# Tuning a helical minibinder against a DjlA N-terminal domain protein

The target was a co-chaperone DjlA N-terminal domain-containing protein from Pseudomonadota, possibly just one domain of it.

Target sequence: MDGITKALVLAVRYIDQRSNLHAEDDDVNALEEIAAALAVASTTEQDAFARMATSLGFPELVEQLGLDSPR

The site was mostly helical and hydrophobic, including target L8, I15, L31, F49, M52, L56 and L61, along with F58 in a loop. Charged residues such as D16, R18 and E45 also lined it.

The starting binder had 80 residues: NNESEEDLEIIKELLEEIKELAEEAIEQAKEDPSLAPKAALASITATLAYAFVELSEESSEEKIEVLEIILKAMKRFVNQ

Folding the sequences together gives this model.
Amino acid sequence: MDGITKALVLAVRYIDQRSNLHAEDDDVNALEEIAAALAVASTTEQDAFARMATSLGFPELVEQLGLDSPR
Amino acid sequence: NNESEEDLEIIKELLEEIKELAEEAIEQAKEDPSLAPKAALASITATLAYAFVELSEESSEEKIEVLEIILKAMKRFVNQ
């Protein structure tokens, strides 16, 4: 569960602290940090994330984060 | 078991609100493509909230506390 928890902490901290002043580059950097946490998560965690993303109507996240292994 | 049905309903309602905020961010990005990274962050955060609830062995009370934190942050992030 460490991978999902780490990714969630990173996401919540970032969005809670986010300022409109520097948003574009800062948003991209935060996405990269969150993606890195998911990339080292267990297979179980990655699979759960991918299923939830698809179920919620966000299937593009799976490809964007590199979690779509094999098609 | 005393904990469960009320807490599960609260969890469901919190997750639905979080999902709705992510959907709003996506709609904003359709109108303004410069918002695409913001919408991705909202979508990832909502997905993480659902995955956390499914995978976590924490109590339903602890899950509610976490979801309330997420929802508050998402409301600020998406609406302001």
């Amino acid at each position: 569960m460490d991978g999902i928890t780490k990714a969630l902490v990173l996401a919540v901290r970032y969005i809670d602290q986010r300022s409109n002043l520097h948003a574009e580059d800062d948003d991209v950097n935060a996405l990269e940090e969150i993606a890195a946490a998911l990339a080292v998560a267990s297979t179980t965690e990655q699979d759960a994330f991918a299923r939830m993303a698809t179920s919620l109507g966000f299937p593009e996240l799976v490809e964007q984060l590199g979690l779509d292994s094999p098609r | 078991n005393n904990e469960s049905e009320e807490d599960l309903e609260i969890i469901k309602e919190l997750l639905e609100e979080i999902k709705e905020l992510a959907e709003e961010a996506i709609e904003q990005a359709k109108e303004d493509p410069s918002l695409a990274p913001k919408a991705a962050l909202a979508s990832i955060t909502a997905t993480l909230a659902y995955a956390f609830v499914e995978l976590s062995e924490e109590s339903s009370e602890e899950k509610i506390e976490v979801l309330e934190i997420i929802l508050k942050a998402m409301k600020r992030f998406v609406n302001q």

Every structure and binding outcome here was computed, and none was measured in a lab. A script chose the edits and applied each set to the baseline, meaning the best design up to that point.

## Variant 1

S43T, T45V, V66I and A73K came out level with the baseline in the prediction and were not kept. Binder K73 retained alanine's contacts with target I15 and D16 and added a salt bridge to D16, while T43 met target F58 and L61 as serine had. Binder positions 45 and 66 stayed marginal. The new charge pair brought no visible benefit in this combination.

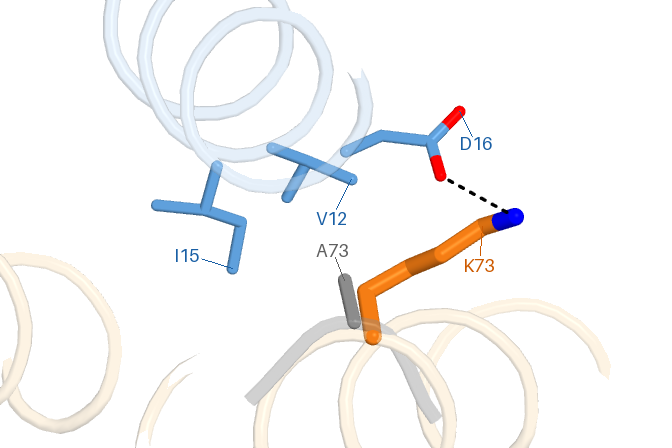
A73K beside target V12, I15 and D16, with the old side chain gray, the new one orange and target residues blue. Dashes in these pictures mark polar contacts in a single prediction; only those that persist from model to model count as bonds in the text.

## Variant 2

With A22V, E23V, I44L and F77Y, the design fell far behind in the prediction. Leucine at binder 44 exchanged target L65 for I34, and V23 lost target F58, although V22 still reached it. Binder Y77 gained a hydrogen bond to target D27, but binder L48 lost target I4. Disturbed hydrophobic packing may have outweighed the new bond.

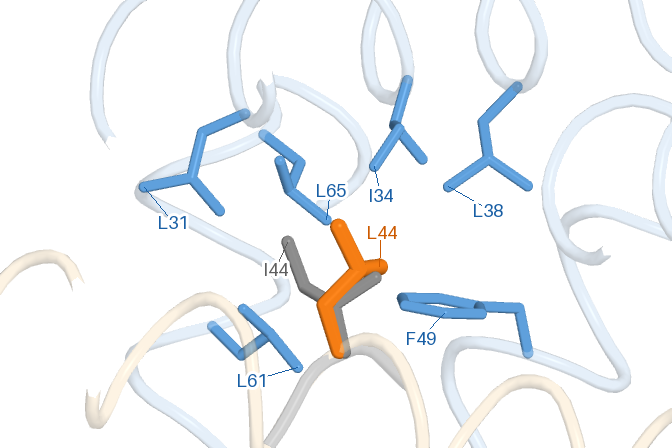
I44L among target I34, F49, L61 and L65.

## Variant 3

S43R and T47V left the prediction about where it was. Binder R43 traded its contact with target L61 for a salt bridge to E60. V47, nearly the same shape as threonine, lay against the same target residues, F49, M52 and A53. The baseline stayed.

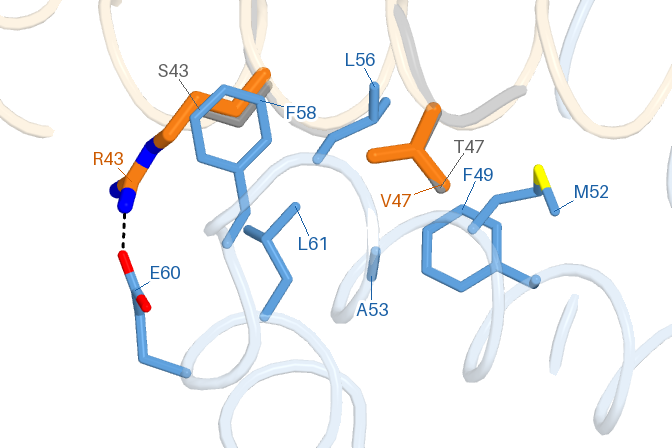
T47V and S43R with target F49, M52, A53, F58, E60 and L61.

## Variant 4

Pairing A40I with S43R also produced a predicted tie, so neither was kept. Binder I40 rested on target L31 as alanine had, and R43 reached target E60 while keeping F58 and L61. Elsewhere, binder P37 lost target V28. Once again, the E60 salt bridge came with no net gain.

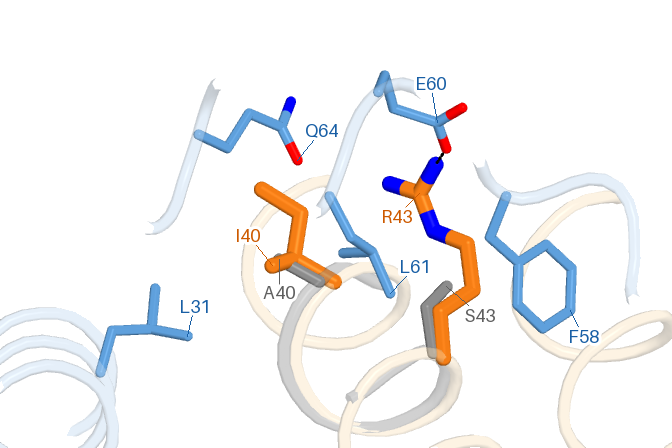
S43R and A40I near target L31, F58, E60 and L61.

## Variant 5

A40I, I44T, T47V and A73K came out ahead in the prediction, and all four entered the baseline. Binder T44 kept target F49 but gave up L61 and L65, while V47 added target F58 and L61 to its neighbors. I40 gained target Q64, and K73 formed its salt bridge with target D16.

Only I44T had not already appeared in a tie. A smaller residue there may have let the helix seat V47 more snugly, but no edit was tested alone, so the credit belongs to the set.

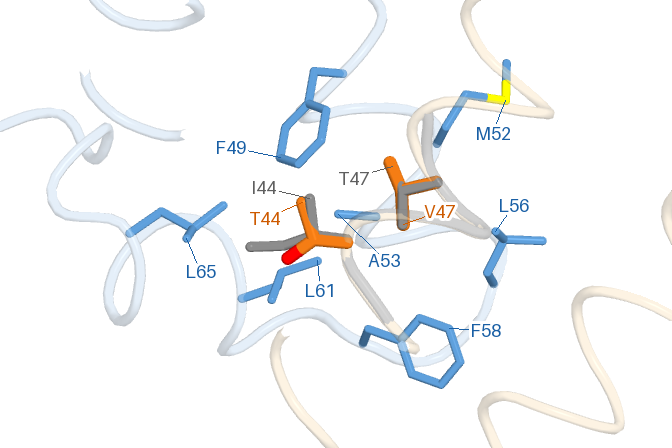
T47V and I44T against target F49, M52, F58, L61 and L65.

## Variant 6

A46E and I70V finished even with the new baseline in the prediction and were dropped. Binder E46 leaned on target L56, which alanine had only grazed, while the shorter V70 drew back from target L8. Binder A22 and E23 also lost target F58, so gains and losses may have cancelled.

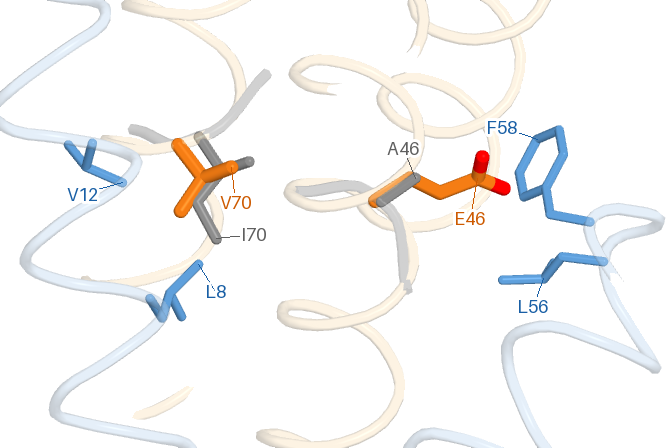
I70V and A46E with target L8, V12, L56 and F58.

## Variant 7

The prediction put L41M, L48M, E54I and L55F far behind. Binder M41 added target A30 and I34, but M48 lost target I4 and F55 lost target E45. I54 replaced a salt bridge to target R51 with a contact to M52. Extra hydrophobic contacts apparently could not compensate, though the main cause remained unclear.

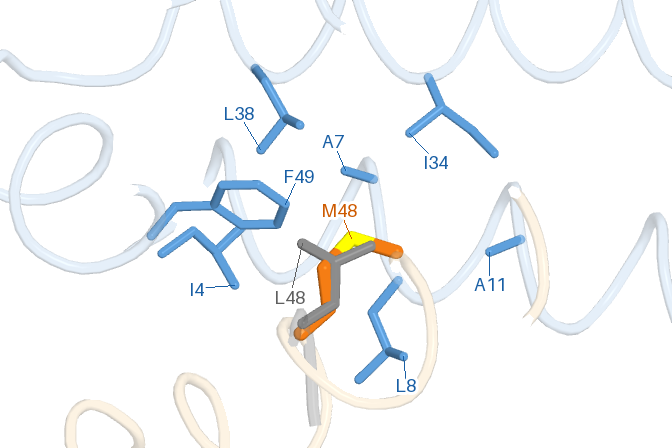
L48M among target I4, A7, L8 and F49.

## Variant 8

A22I, T44I, L55Y and F77E trailed by a wide margin in the prediction. Restoring isoleucine at binder 44 brought contacts with target I34, L61 and L65 at the expense of F49. Y55 lost target E45, and I22 stayed on target F58. Binder E77 made a salt bridge with target R18 but no longer covered I15, plausibly a poor trade for an aromatic ring.

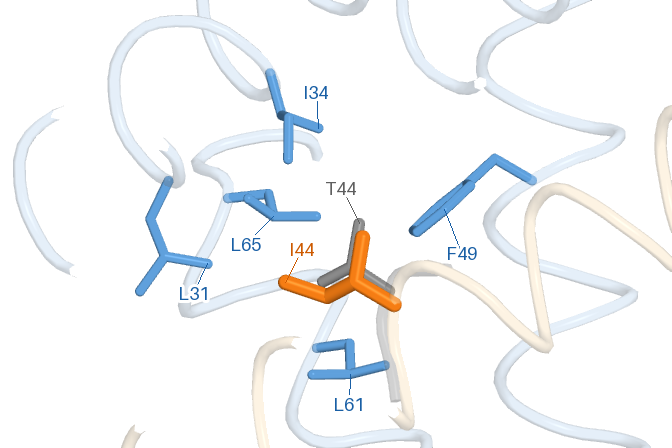
T44I beside target I34, F49, L61 and L65.

## Variant 9

A22E, E23P, P37N and S56N came out behind in the prediction. Binder E22 still met target F58, but P23 and I26 did not, perhaps because proline distorted the first helix. N37 touched target L31 in place of E24, D27 and V28, and binder loop position 56 remained peripheral.

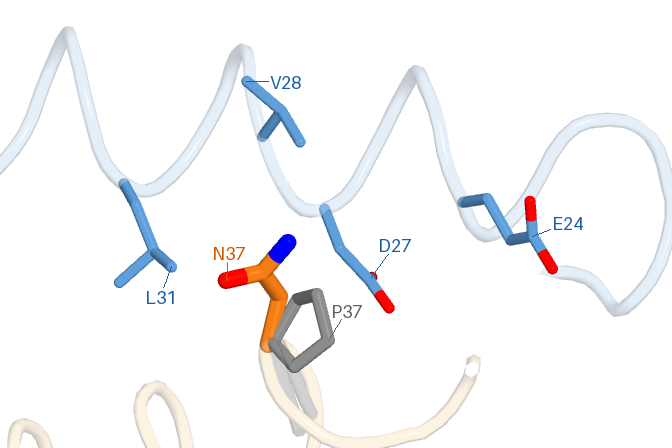
P37N near target E24, D27, V28 and L31.

## Variant 10

Combining S34K, L41M, V47Y and A49I left the design far behind in the prediction. Binder Y47 gained target L56, V62 and a hydrogen bond to the F58 backbone, but lost M52 and L61. M41 exchanged target I15 for A11 and I34, while the other edited residues only skimmed the target. Binder L48 also lost target I4, suggesting that the bulky ring might have shifted the helix.

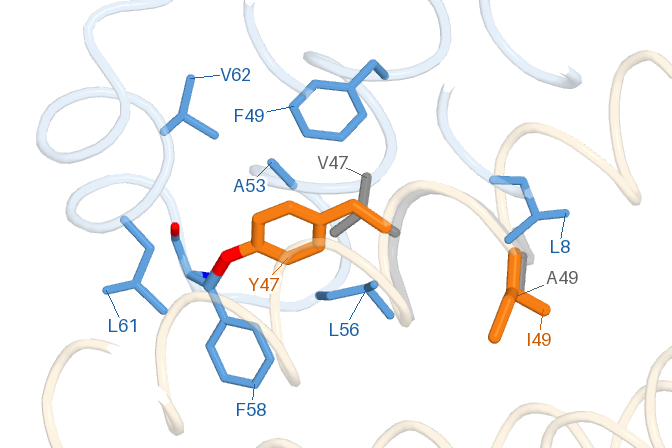
V47Y and A49I with target L8, F49, L56, F58, L61 and V62.

## Variant 11

A46V and L48W likewise landed far behind in the prediction. Binder W48 reached target L38 but lost I4. V46 picked up target F58, while binder K19 and A22 came away from target L56 and F58, respectively. Tryptophan may have been too large for the space leucine filled, though A46V could have contributed.

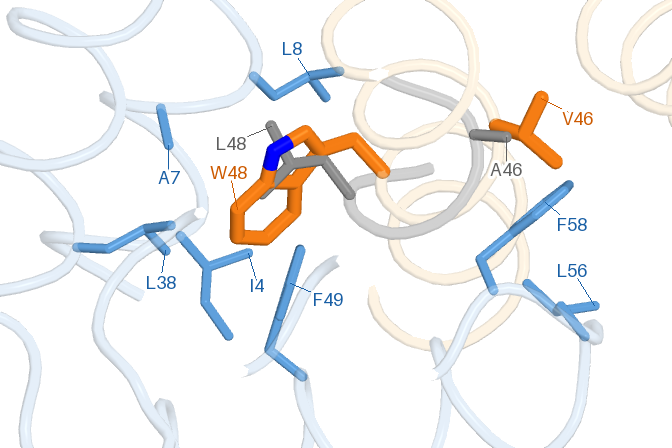
L48W and A46V among target I4, L8, L38, F49 and F58.

## Variant 12

P37A, S43Y, V47F and F52D came out a long way behind in the prediction. Binder F47 swapped target M52 for L56, A37 kept only glancing contacts, and Y43 stayed on target F58. D52 hydrogen-bonded to target T5 but put a charge against hydrophobic L8. Both that mismatch and crowding at binder 47 were plausible costs.

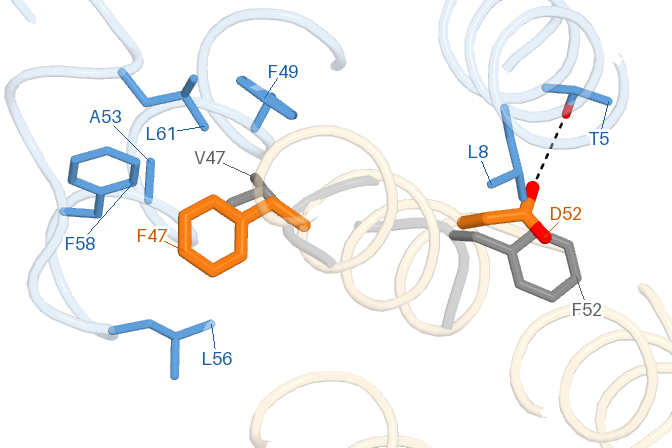
V47F and F52D with target T5, L8, F49, L56 and F58.

## Variant 13

With S43Q and V47M, the design slipped behind in the prediction. Binder Q43 added target L61, and M47 kept all of valine's partners while adding target L56. However, binder T44 lost target F49 and binder L41 lost target I15. Longer side chains may have gained contacts at their neighbors' expense.

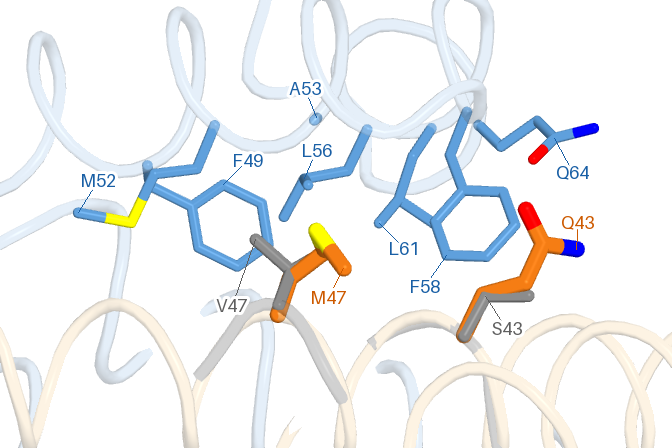
V47M and S43Q beside target F49, M52, L56, F58 and L61.

## Variant 14

P37R, L55E, K63I and K72E held level in the prediction and were not adopted. Binder R37 formed a salt bridge with target E24, while E55 gave up leucine's packing and only brushed target A48. Binder 63 and 72 had no lasting contact before or after. The tie suggested that binder 55 did not need to be hydrophobic.

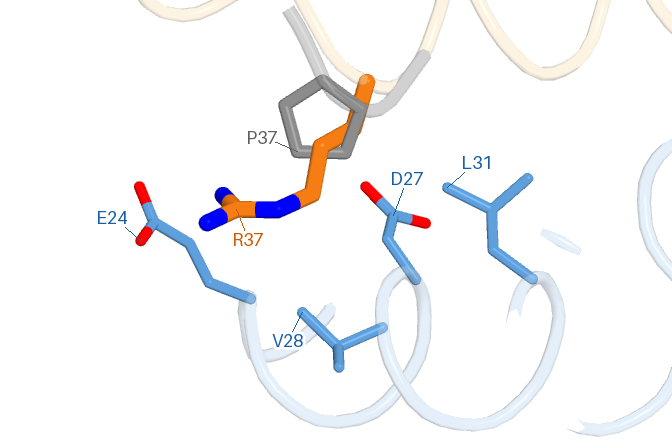
P37R facing target E24, D27, V28 and L31.

## Variant 15

The prediction placed V47A, A49G, L55P and M74R far behind. Binder A47 kept only target F49 and A53, and P55 only target M1, while binder 49 and 74 stayed marginal. Beyond the lost packing, glycine and proline both tend to destabilize helices and may have weakened the binder's main interface helix.

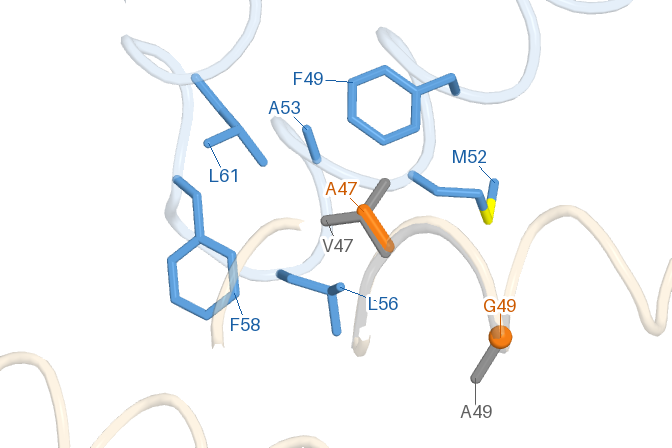
V47A and A49G with target F49, M52, A53, F58 and L61.

## Variant 16

Y50W and L55R moved ahead in the prediction and joined the baseline. Binder W50 laid a larger ring on tyrosine's partners, target M52 and L56. R55 lost target M1 and A48 but stayed against E45, where its positive charge may have helped, although no salt bridge was modelled. Binder V47 also gained target L56, and binder E54 gained target M52. The two edits' effects could not be separated.

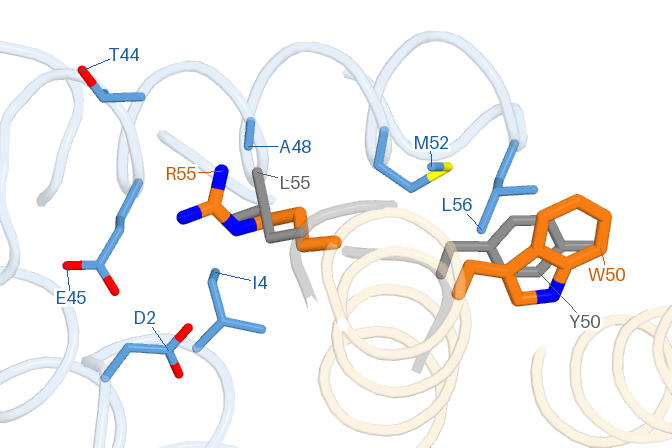
L55R and Y50W near target E45, A48, M52 and L56.

## Variant 17

P37M, L41I, F52Y and F77M made no clear predicted difference, so the baseline stood. Binder I41 added target I15, while M37 kept target D27 and V28, Y52 kept target L8, and M77 kept target I15 and R18. These positions seemed to tolerate uncharged replacements that preserved their packing.

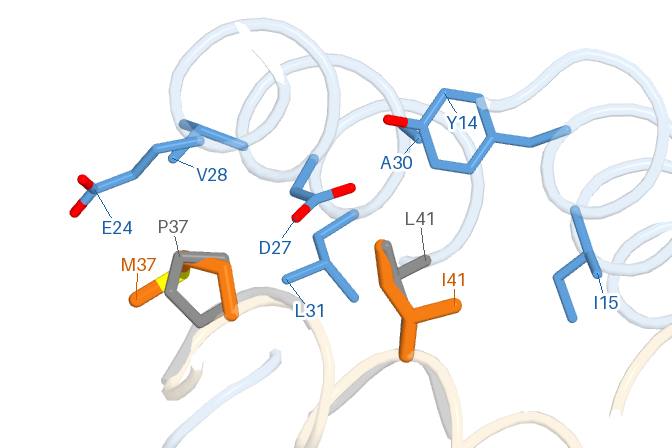
L41I and P37M beside target Y14, I15, D27, V28 and L31.

## Variant 18

W50V and R55F came out behind in the prediction and were discarded. Binder V50 still touched target M52 and L56, but with a much smaller side chain, and F55 left target E45 for A48 and M52. Reduced coverage, lost charge complementarity or both could explain the drop.

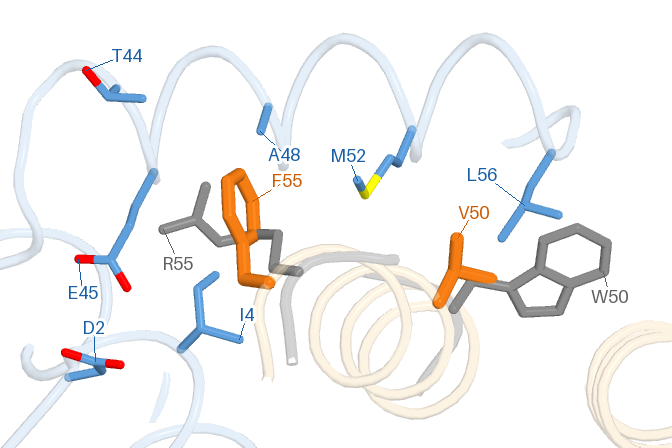
R55F and W50V with target E45, A48, M52 and L56.

## The resulting design and what this target wants

Variant 16 was the best overall, carrying A40I, I44T, T47V, Y50W, L55R and A73K. It came out ahead of the start, with a confidently predicted interface.

Final sequence: NNESEEDLEIIKELLEEIKELAEEAIEQAKEDPSLAPKAILASTTAVLAWAFVERSEESSEEKIEVLEIILKKMKRFVNQ

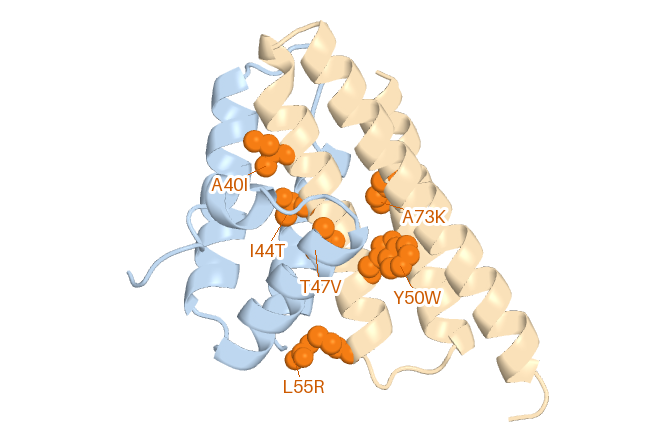
The final complex, with the target pale blue, the binder pale orange and side chains that differ from the start as orange spheres.

The predictions favored an interface carried by the binder's second helix, although grouped edits make each positional preference an inference. At its center were T44 on target F49, compact V47 in the target patch spanning F49 to L61, and L48 on target I4, A7, L8 and F49. Around these, they favored aliphatic residues at binder 40 and 41 on target L31, a large aromatic at 50 over target M52 and L56, and an aromatic at 52 on target L8.

Toward the edges, the favored design placed R55 by target E45 and K73 by target D16. Phenylalanine or methionine at binder 77 covered target I15, and the binder's first helix covered target L56 and F58.

The predictions went against sets that enlarged or shrank binder V47, replaced L48, put an aromatic at 55, made 52 or 77 acidic, or introduced proline or glycine into helices. Added salt bridges and hydrogen bonds were no guarantee of a predicted gain, and close-fitting side chains at the center appeared to matter more.